The surface we are looking at belongs to a NUDIX-family hydrolase from the Parcubacteria group. It runs along a stretch of strand and the loop that follows, with the start of the chain on one side and a helix on the other. A 65-residue minibinder covers it with two helices.

Here is the target: MLPICTSGIFIRDKKILLGLRSYSGLEYIDGDFRTTPGGRCDEGEEVEATLRREIEEEVGFKTFEIKEKLGVVPGAKKGDMVHVFICDTAEEPILMEPEKFKEWKWFNISAIPDNFINPHILKIIQTLCGSSRYFD

And here is the starting binder: SFSSAEIEMLIMAVLMRFFELEDERDEFRREHGGEDTPEWREFMRVYDRKMDDLLEISMKLVRML

The two are predicted to dock like this:
Amino acid sequence: MLPICTSGIFIRDKKILLGLRSYSGLEYIDGDFRTTPGGRCDEGEEVEATLRREIEEEVGFKTFEIKEKLGVVPGAKKGDMVHVFICDTAEEPILMEPEKFKEWKWFNISAIPDNFINPHILKIIQTLCGSSRYFD
Amino acid sequence: SFSSAEIEMLIMAVLMRFFELEDERDEFRREHGGEDTPEWREFMRVYDRKMDDLLEISMKLVRML
Repeated sequence: MLPICTSGIFIRDKKILLGLRSYSGLEYIDGDFRTTPGGRCDEGEEVEATLRREIEEEVGFKTFEIKEKLGVVPGAKKGDMVHVFICDTAEEPILMEPEKFKEWKWFNISAIPDNFINPHILKIIQTLCGSSRYFD
Repeated sequence: SFSSAEIEMLIMAVLMRFFELEDERDEFRREHGGEDTPEWREFMRVYDRKMDDLLEISMKLVRML
């Protein structure tokens, strides 16, 4: 069974929430990269339940709306499948896991930093940027 | 028309094919390590294009859910 992961795309005021995480031990990936919040599903855990657990663990959002699933794409780690959701929240992120992440910050969705880790999620974000469904 | 369960099976099949192509591309890269010839670049381009097409199909399938 291939590992299942989740990713939450939180958009507010034309900005997207990204963290800064150190990566090591991954093939061809070493250093600090921007990523969306999320994580790997535990055995038997539903993807939306995983998303809620991981988001609370990483950024402290206790409540938020899961609006829809945008895609299932490969992860930064070979073999991972990432279920990507667009989400909404009124909360502000808290750095809950300083051992894993250096910060959480809102970036203009049309100007995603060059050090974004997952090119497949980046493609989803770029598609959103051109869509009227979420910006008008 | 496809049921939601059938669409999920198709998404899995598409991603499994993506991973198969990725393995083939990575094996080619290892066997020809560091070489940057027109033939090497074309091989990588063809594989990257096929993999991109599979991701597009996956995203289209998700929108059908």

None of these binders has been made or tested; the structures and binding effects are all predictions. Each design modifies the best one so far, the current lead, and is compared with it.

We begin with R29S+E56L+S58A. The binder's Arg29 has no steady target contact, its Glu56 forms a salt bridge with the target's Lys123, and its Ser58 hydrogen-bonds to the backbone of the target's Val72. Upon these substitutions, the complex is predicted to form less readily. No reliable pose emerges. Leucine and alanine cannot make those polar links, a plausible cause, though we cannot single out either.

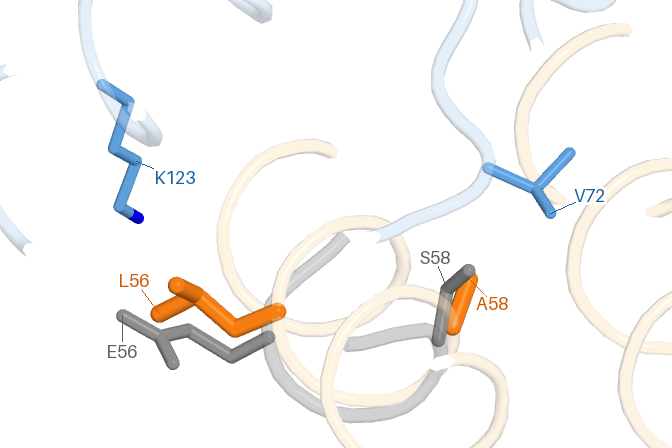
E56L and S58A, overlaid on the earlier pose, near the target's Val72 and Lys123, with old side chains gray, new ones orange and target residues blue. The close-ups each come from a single predicted structure, whose polar contacts are dashed; the description keeps to bonds found in a majority of the models.

Now take F19H+D26E+S58F. The binder's Phe19 rests against the target's Leu2, Pro74, Gly79 and Met81, while Asp26 grazes target Lys78 and Ser58 bonds to target Val72. The predicted effect on binding is about neutral, so the starting binder stays. The pose, however, changes. His19 hydrogen-bonds to the target backbone from Lys77 to Gly79, Glu26 meets target Tyr28, and Phe58 covers target Val72, Val73, Pro74 and Met81. New contacts may simply offset the old.

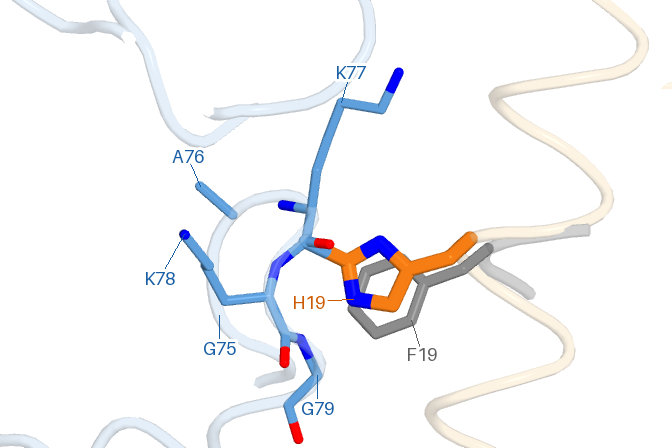
F19H beside target residues Gly75 to Gly79, with the old binder overlaid on the new pose.

In M16H+F19L+L55Y, the binder's Met16 starts out against target Leu2, Phe19 in the patch we just saw, and Leu55 against target Pro74 and His120. Predicted binding deteriorates, with no dependable placement of the binder. Hydrophobic contacts on both helices change shape or polarity together, so the cause remains open.

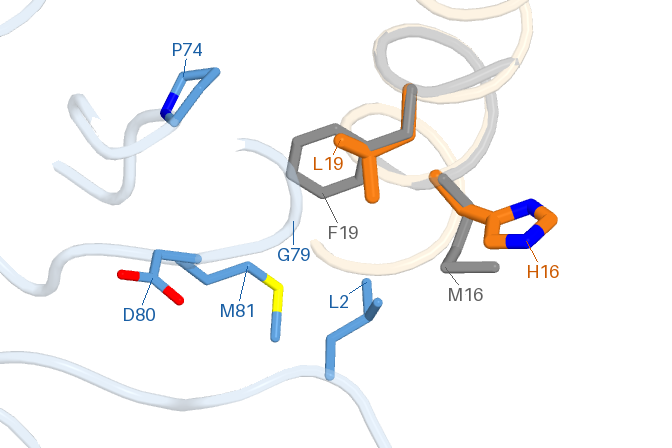
F19L and M16H, overlaid on the earlier pose, near the target's Leu2, Pro74 and Met81.

I11L+F19M+E22R changes Phe19 alongside the binder's Ile11, which touches target Val72, and Glu22, which brushes target Lys78. The combination is roughly neutral for predicted affinity and is not kept. Leu11 still touches Val72, Met19 retains only Leu2 and Pro74, and Arg22 hydrogen-bonds to target His120 and the Gly75 backbone. Elsewhere, binder Asp52 gains a salt bridge to target Lys123, while binder Asp23 loses one to Lys78 and Ser58 loses its backbone bond. Gains and losses apparently balance.

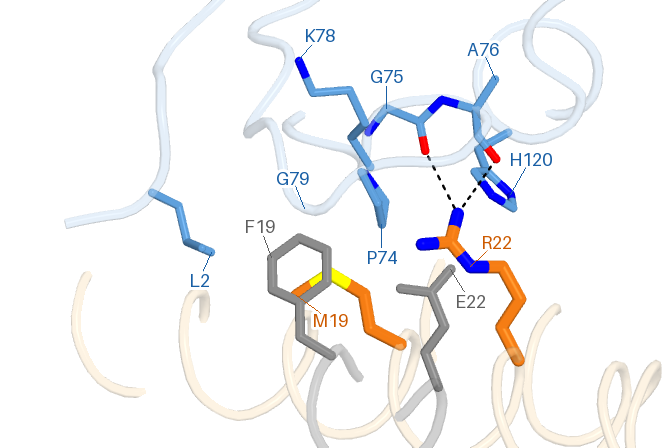
F19M and E22R near the target's Leu2, Pro74, Gly75 and His120.

M12E replaces a binder methionine that leans on the target's Met81. Upon this substitution, the modelled complex forms far more readily, and this becomes the current lead. Glu12 keeps Met81, reaches target Met1 and Leu2, and hydrogen-bonds to the Leu2 backbone. Binder Met59 also settles on target Gly71. Glutamate likely suits this spot because its carbon stem can pack while its carboxylate accepts a backbone hydrogen bond.

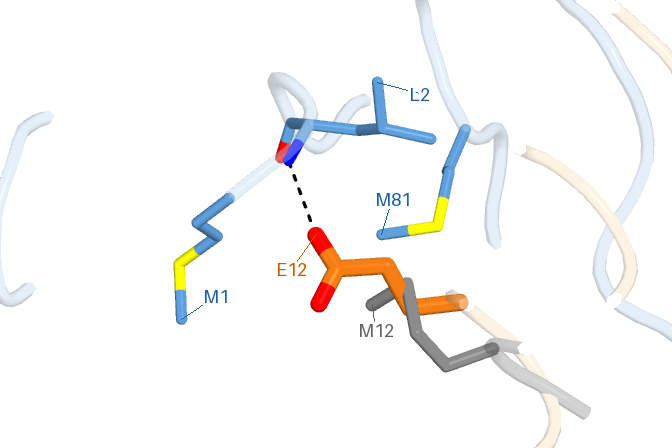
M12E with the target's Met1, Leu2 and Met81.

Next is L15V, where the binder's leucine sits on target Val72, Pro74 and Met81. The predicted effect on binding is strongly detrimental. Valine touches the same residues, but despite some new contacts elsewhere, binder Glu12 stops packing against Leu2 and Met59 leaves Gly71. The shorter side chain, branched close to the backbone, probably fills this hydrophobic site less well and shifts the fit.

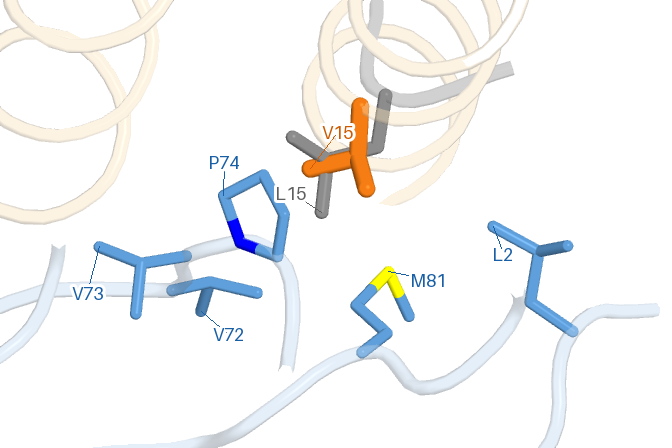
L15V among the target's Leu2, Val72, Val73, Pro74 and Met81.

On the second helix, L55K replaces the leucine lying against target Pro74 and His120. Predicted binding deteriorates sharply, and no convincing pose remains. The likely difficulty is a charge placed against a proline ring, where it would lose water without gaining a partner.

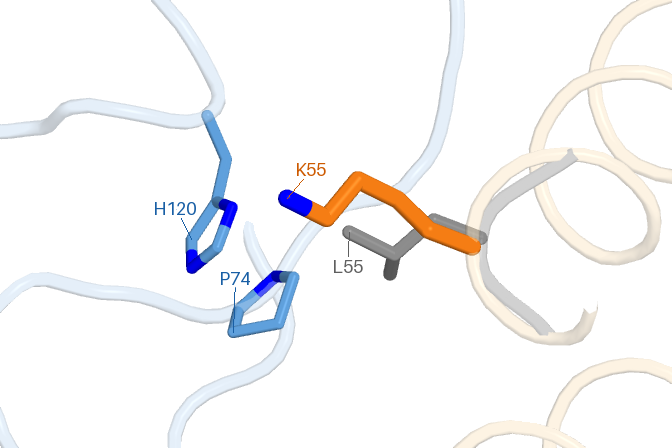
L55K, overlaid on the earlier pose, beside the target's Pro74 and His120.

Further along, V62K changes a valine that contacts target Lys69, Gly71 and Val72. The substitution greatly reduces predicted affinity. The binder again has no trustworthy pose. Glycine lets a compact side chain come close to the strand, and lysine probably fits poorly there while also bringing a like charge near Lys69.

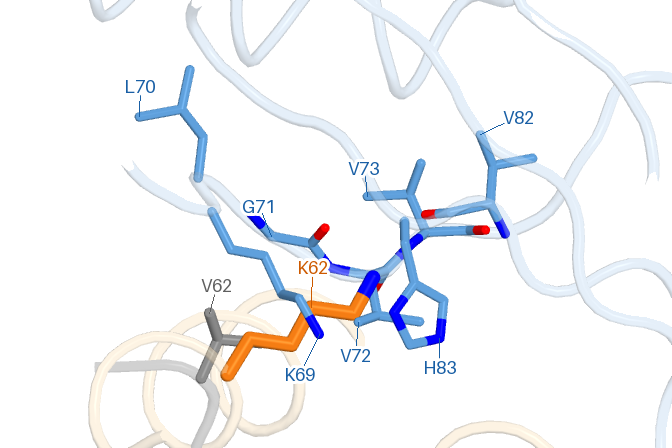
V62K, overlaid on the earlier pose, by the target strand from Lys69 to Val73.

S4N concerns a binder serine with no lasting target contact. Upon this substitution, the complex is expected to form about as readily, and the current lead stays. Asparagine also stays clear of the target, as we might expect from a polar exchange outside the interface.

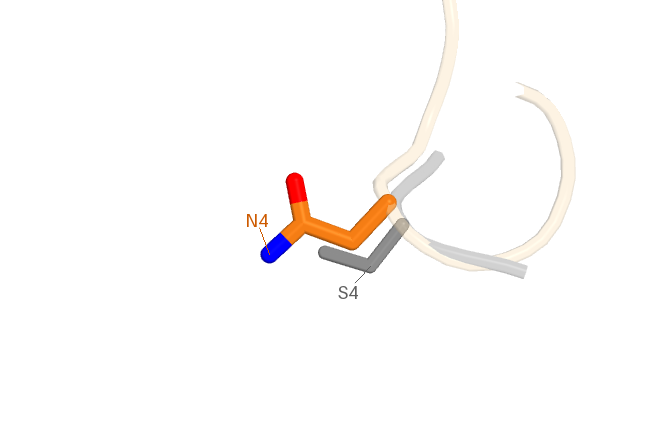
S4N, with no target residue near enough to draw.

L15R returns to the binder leucine over target Val72, Pro74 and Met81. Its predicted effect on binding is severely detrimental, leaving no reliable pose. Arginine is long and charged, whereas valine is hydrophobic but short. Together they suggest that this site needs both leucine's nonpolar character and its shape.

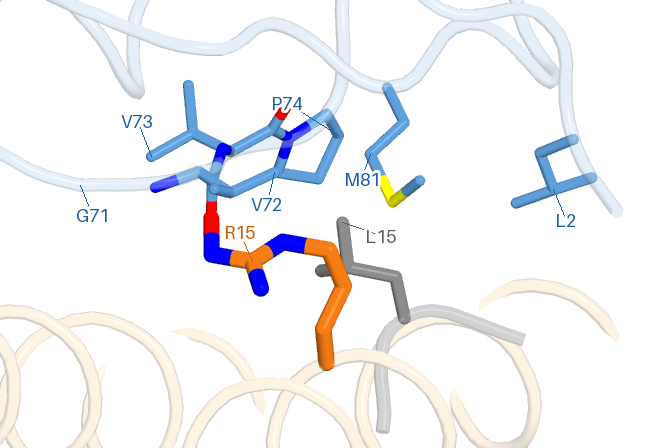
L15R near the target's Val72, Pro74 and Met81.

With E12R, we replace the glutamate that touches target Met1, Leu2 and Met81 and bonds to the Leu2 backbone. Predicted binding deteriorates. Arginine retains only Met81, much like the original methionine. It has length, but its side chain donates hydrogen bonds and presumably cannot stand in for an acceptor.

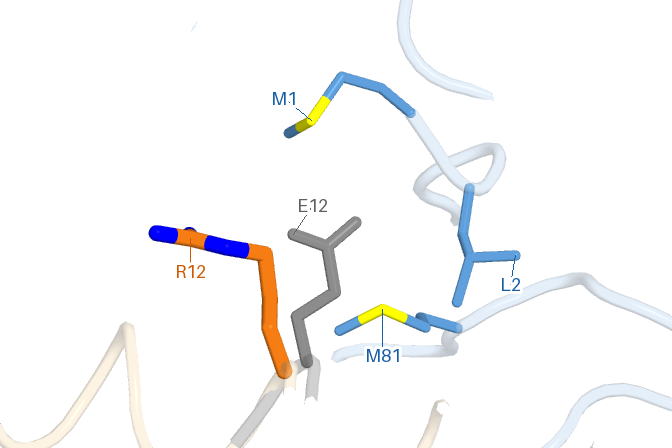
E12R with the target's Met1, Leu2 and Met81.

Now consider F19M alone. In the current lead, the binder's Phe19 contacts target Leu2, Pro74 and Gly79. The substitution markedly reduces predicted affinity. Methionine reaches the same residues, so the local contacts do not explain this, although binder Met59 loses target Gly71 and Ile124. A rigid ring may seat the binder better than a flexible chain. The earlier neutral result with F19M came with other substitutions and a different lead, which may have masked the cost.

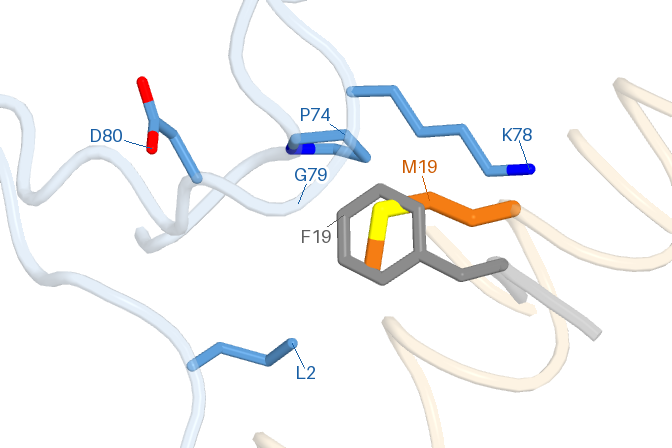
F19M beside the target's Leu2, Pro74 and Lys78 to Asp80.

L15V+F18H+V62I alters the binder's Leu15 and Val62, both on the target strand, and Phe18, which lies against target Pro74 and His120. Upon these substitutions, the complex is predicted to form far less readily. No dependable pose is found. L15V is costly enough alone that we learn little about its companions.

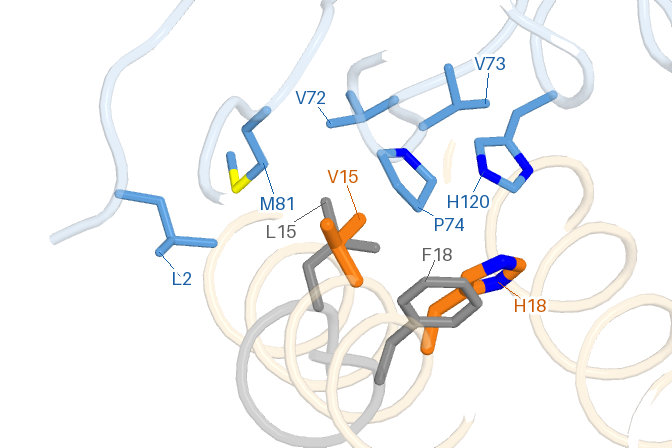
L15V and F18H near the target's Val72, Pro74, Met81 and His120.

E12D shortens the binder side chain that spans target Met1, Leu2 and Met81. The computed effect on binding is highly detrimental. Aspartate scarcely reaches Met81, the Leu2 backbone bond is gone, and binder Met59 loses Gly71. Charge alone seems insufficient; the carboxylate needs glutamate's extra carbon to reach its partner.

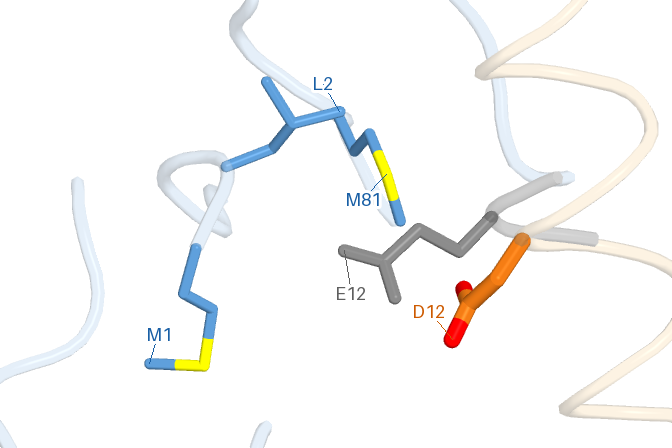
E12D with the target's Met1, Leu2 and Met81.

F18H by itself changes the binder ring resting on target Pro74 and His120. Predicted binding deteriorates. Histidine keeps Pro74 but loses His120, suggesting that a smaller, more polar ring cannot span the two.

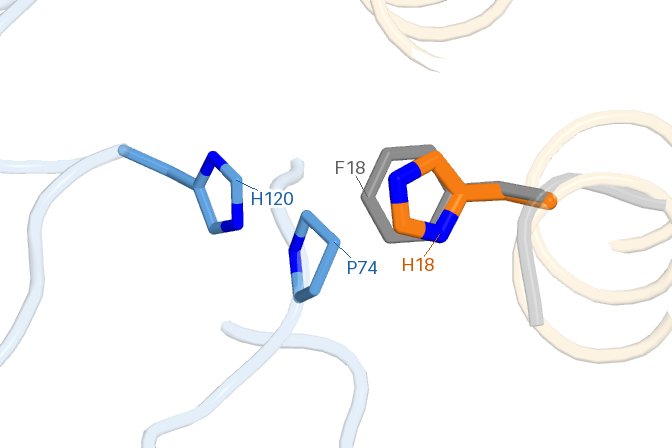
F18H beside the target's Pro74 and His120.

F18Y+H32Y+R49A changes that same phenylalanine, along with the binder's His32 and Arg49, neither in steady contact with the target. The combination is about neutral for predicted affinity, and we keep the current lead. Tyr18 rests on target Pro74 and hydrogen-bonds to His120, while the other two remain off the interface. A six-membered ring that engages both partners appears sufficient.

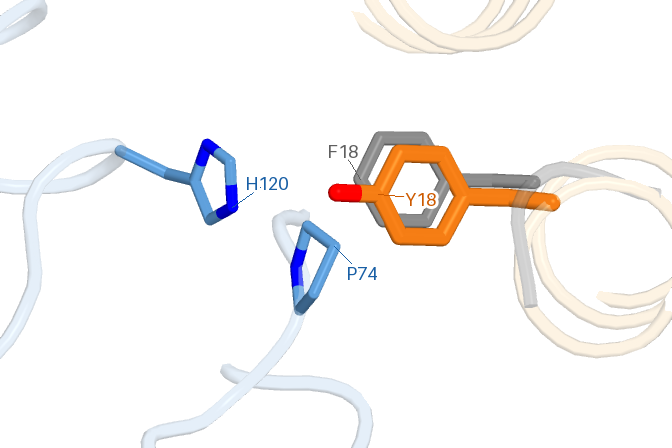
F18Y beside the target's Pro74 and His120.

In E22Q+L55V+R63P, the binder's Glu22 starts against target Lys78, Leu55 against target Pro74 and His120, and Arg63 without a steady contact. Upon these substitutions, the complex is predicted to form more readily, and this becomes the current lead. Gln22 keeps Lys78, Val55 keeps only Pro74, and Pro63 stays off the target. Meanwhile, binder Leu15 adds target Val73, and Phe19 adds Lys78 and Asp80. A smaller hydrophobic residue at 55 might let the first helix settle closer, but no substitution here can be credited alone.

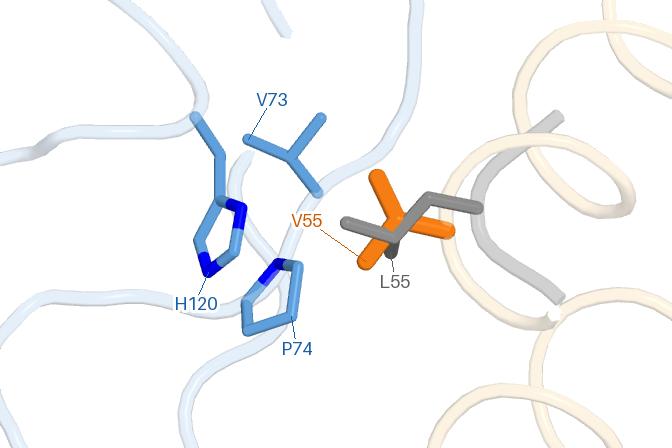
L55V near the target's Val73, Pro74 and His120.

L10M+W40F+L65Q involves the binder's Leu10 and Trp40, which make no steady target contact, and Leu65, which just skims target Lys69. The predicted effect on binding is about neutral, and the current lead stands. None of the new side chains holds a contact, which probably explains the tolerance.

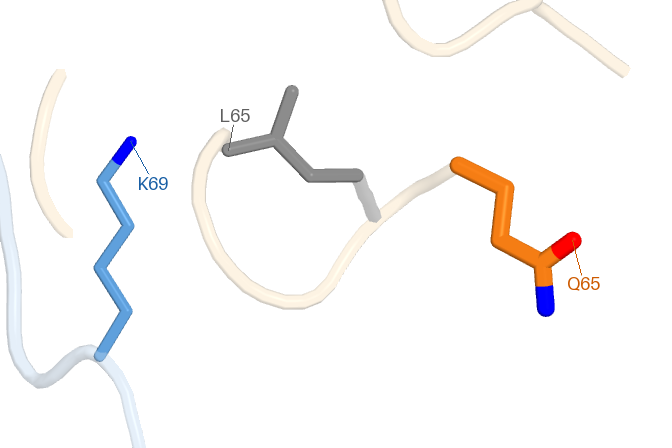
L65Q near the target's Lys69.

The best design overall therefore carries M12E+E22Q+L55V+R63P. It has a confidently modelled interface and is predicted to bind far better than the starting binder.

Here is its sequence: SFSSAEIEMLIEAVLMRFFELQDERDEFRREHGGEDTPEWREFMRVYDRKMDDLVEISMKLVPML

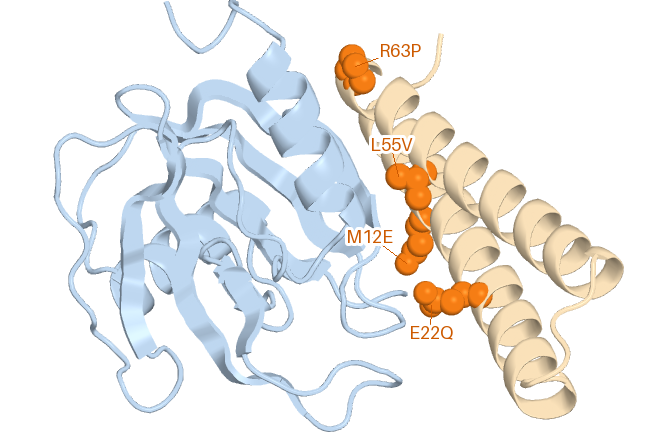
The final complex, with the target pale blue, the binder pale orange and side chains that differ from the start as orange spheres.

So what does this target want? The predictions favor a closely fitted hydrophobic core over its Val72, Pro74 and Met81. On the binder, that means leucine at 15, phenylalanine at 19, and phenylalanine or perhaps tyrosine at 18 to span the target's Pro74 and His120. On the second helix, they favor compact nonpolar residues: valine or leucine at 55, and valine at 62. Binder Ile11, Met16 and Met59 extend that core, though none is varied alone.

At the edge, the clearest preference is for glutamate at binder position 12, an acceptor long enough to reach the backbone of target Leu2. The final model also has binder Ser58 bonded to the Val72 backbone, and salt bridges from binder Asp23 and Asp26 to target Lys78, Arg30 to target Glu27, and Glu56 to target Lys123, whose individual worth is untested.

The predictions argue against positive charges at binder positions 12, 15, 55 and 62, against shortening 12 or 15, and against histidine at 18 or a lone switch to methionine at 19. Here, touching the same target residues is not enough; the models favor side chains with the right reach and shape.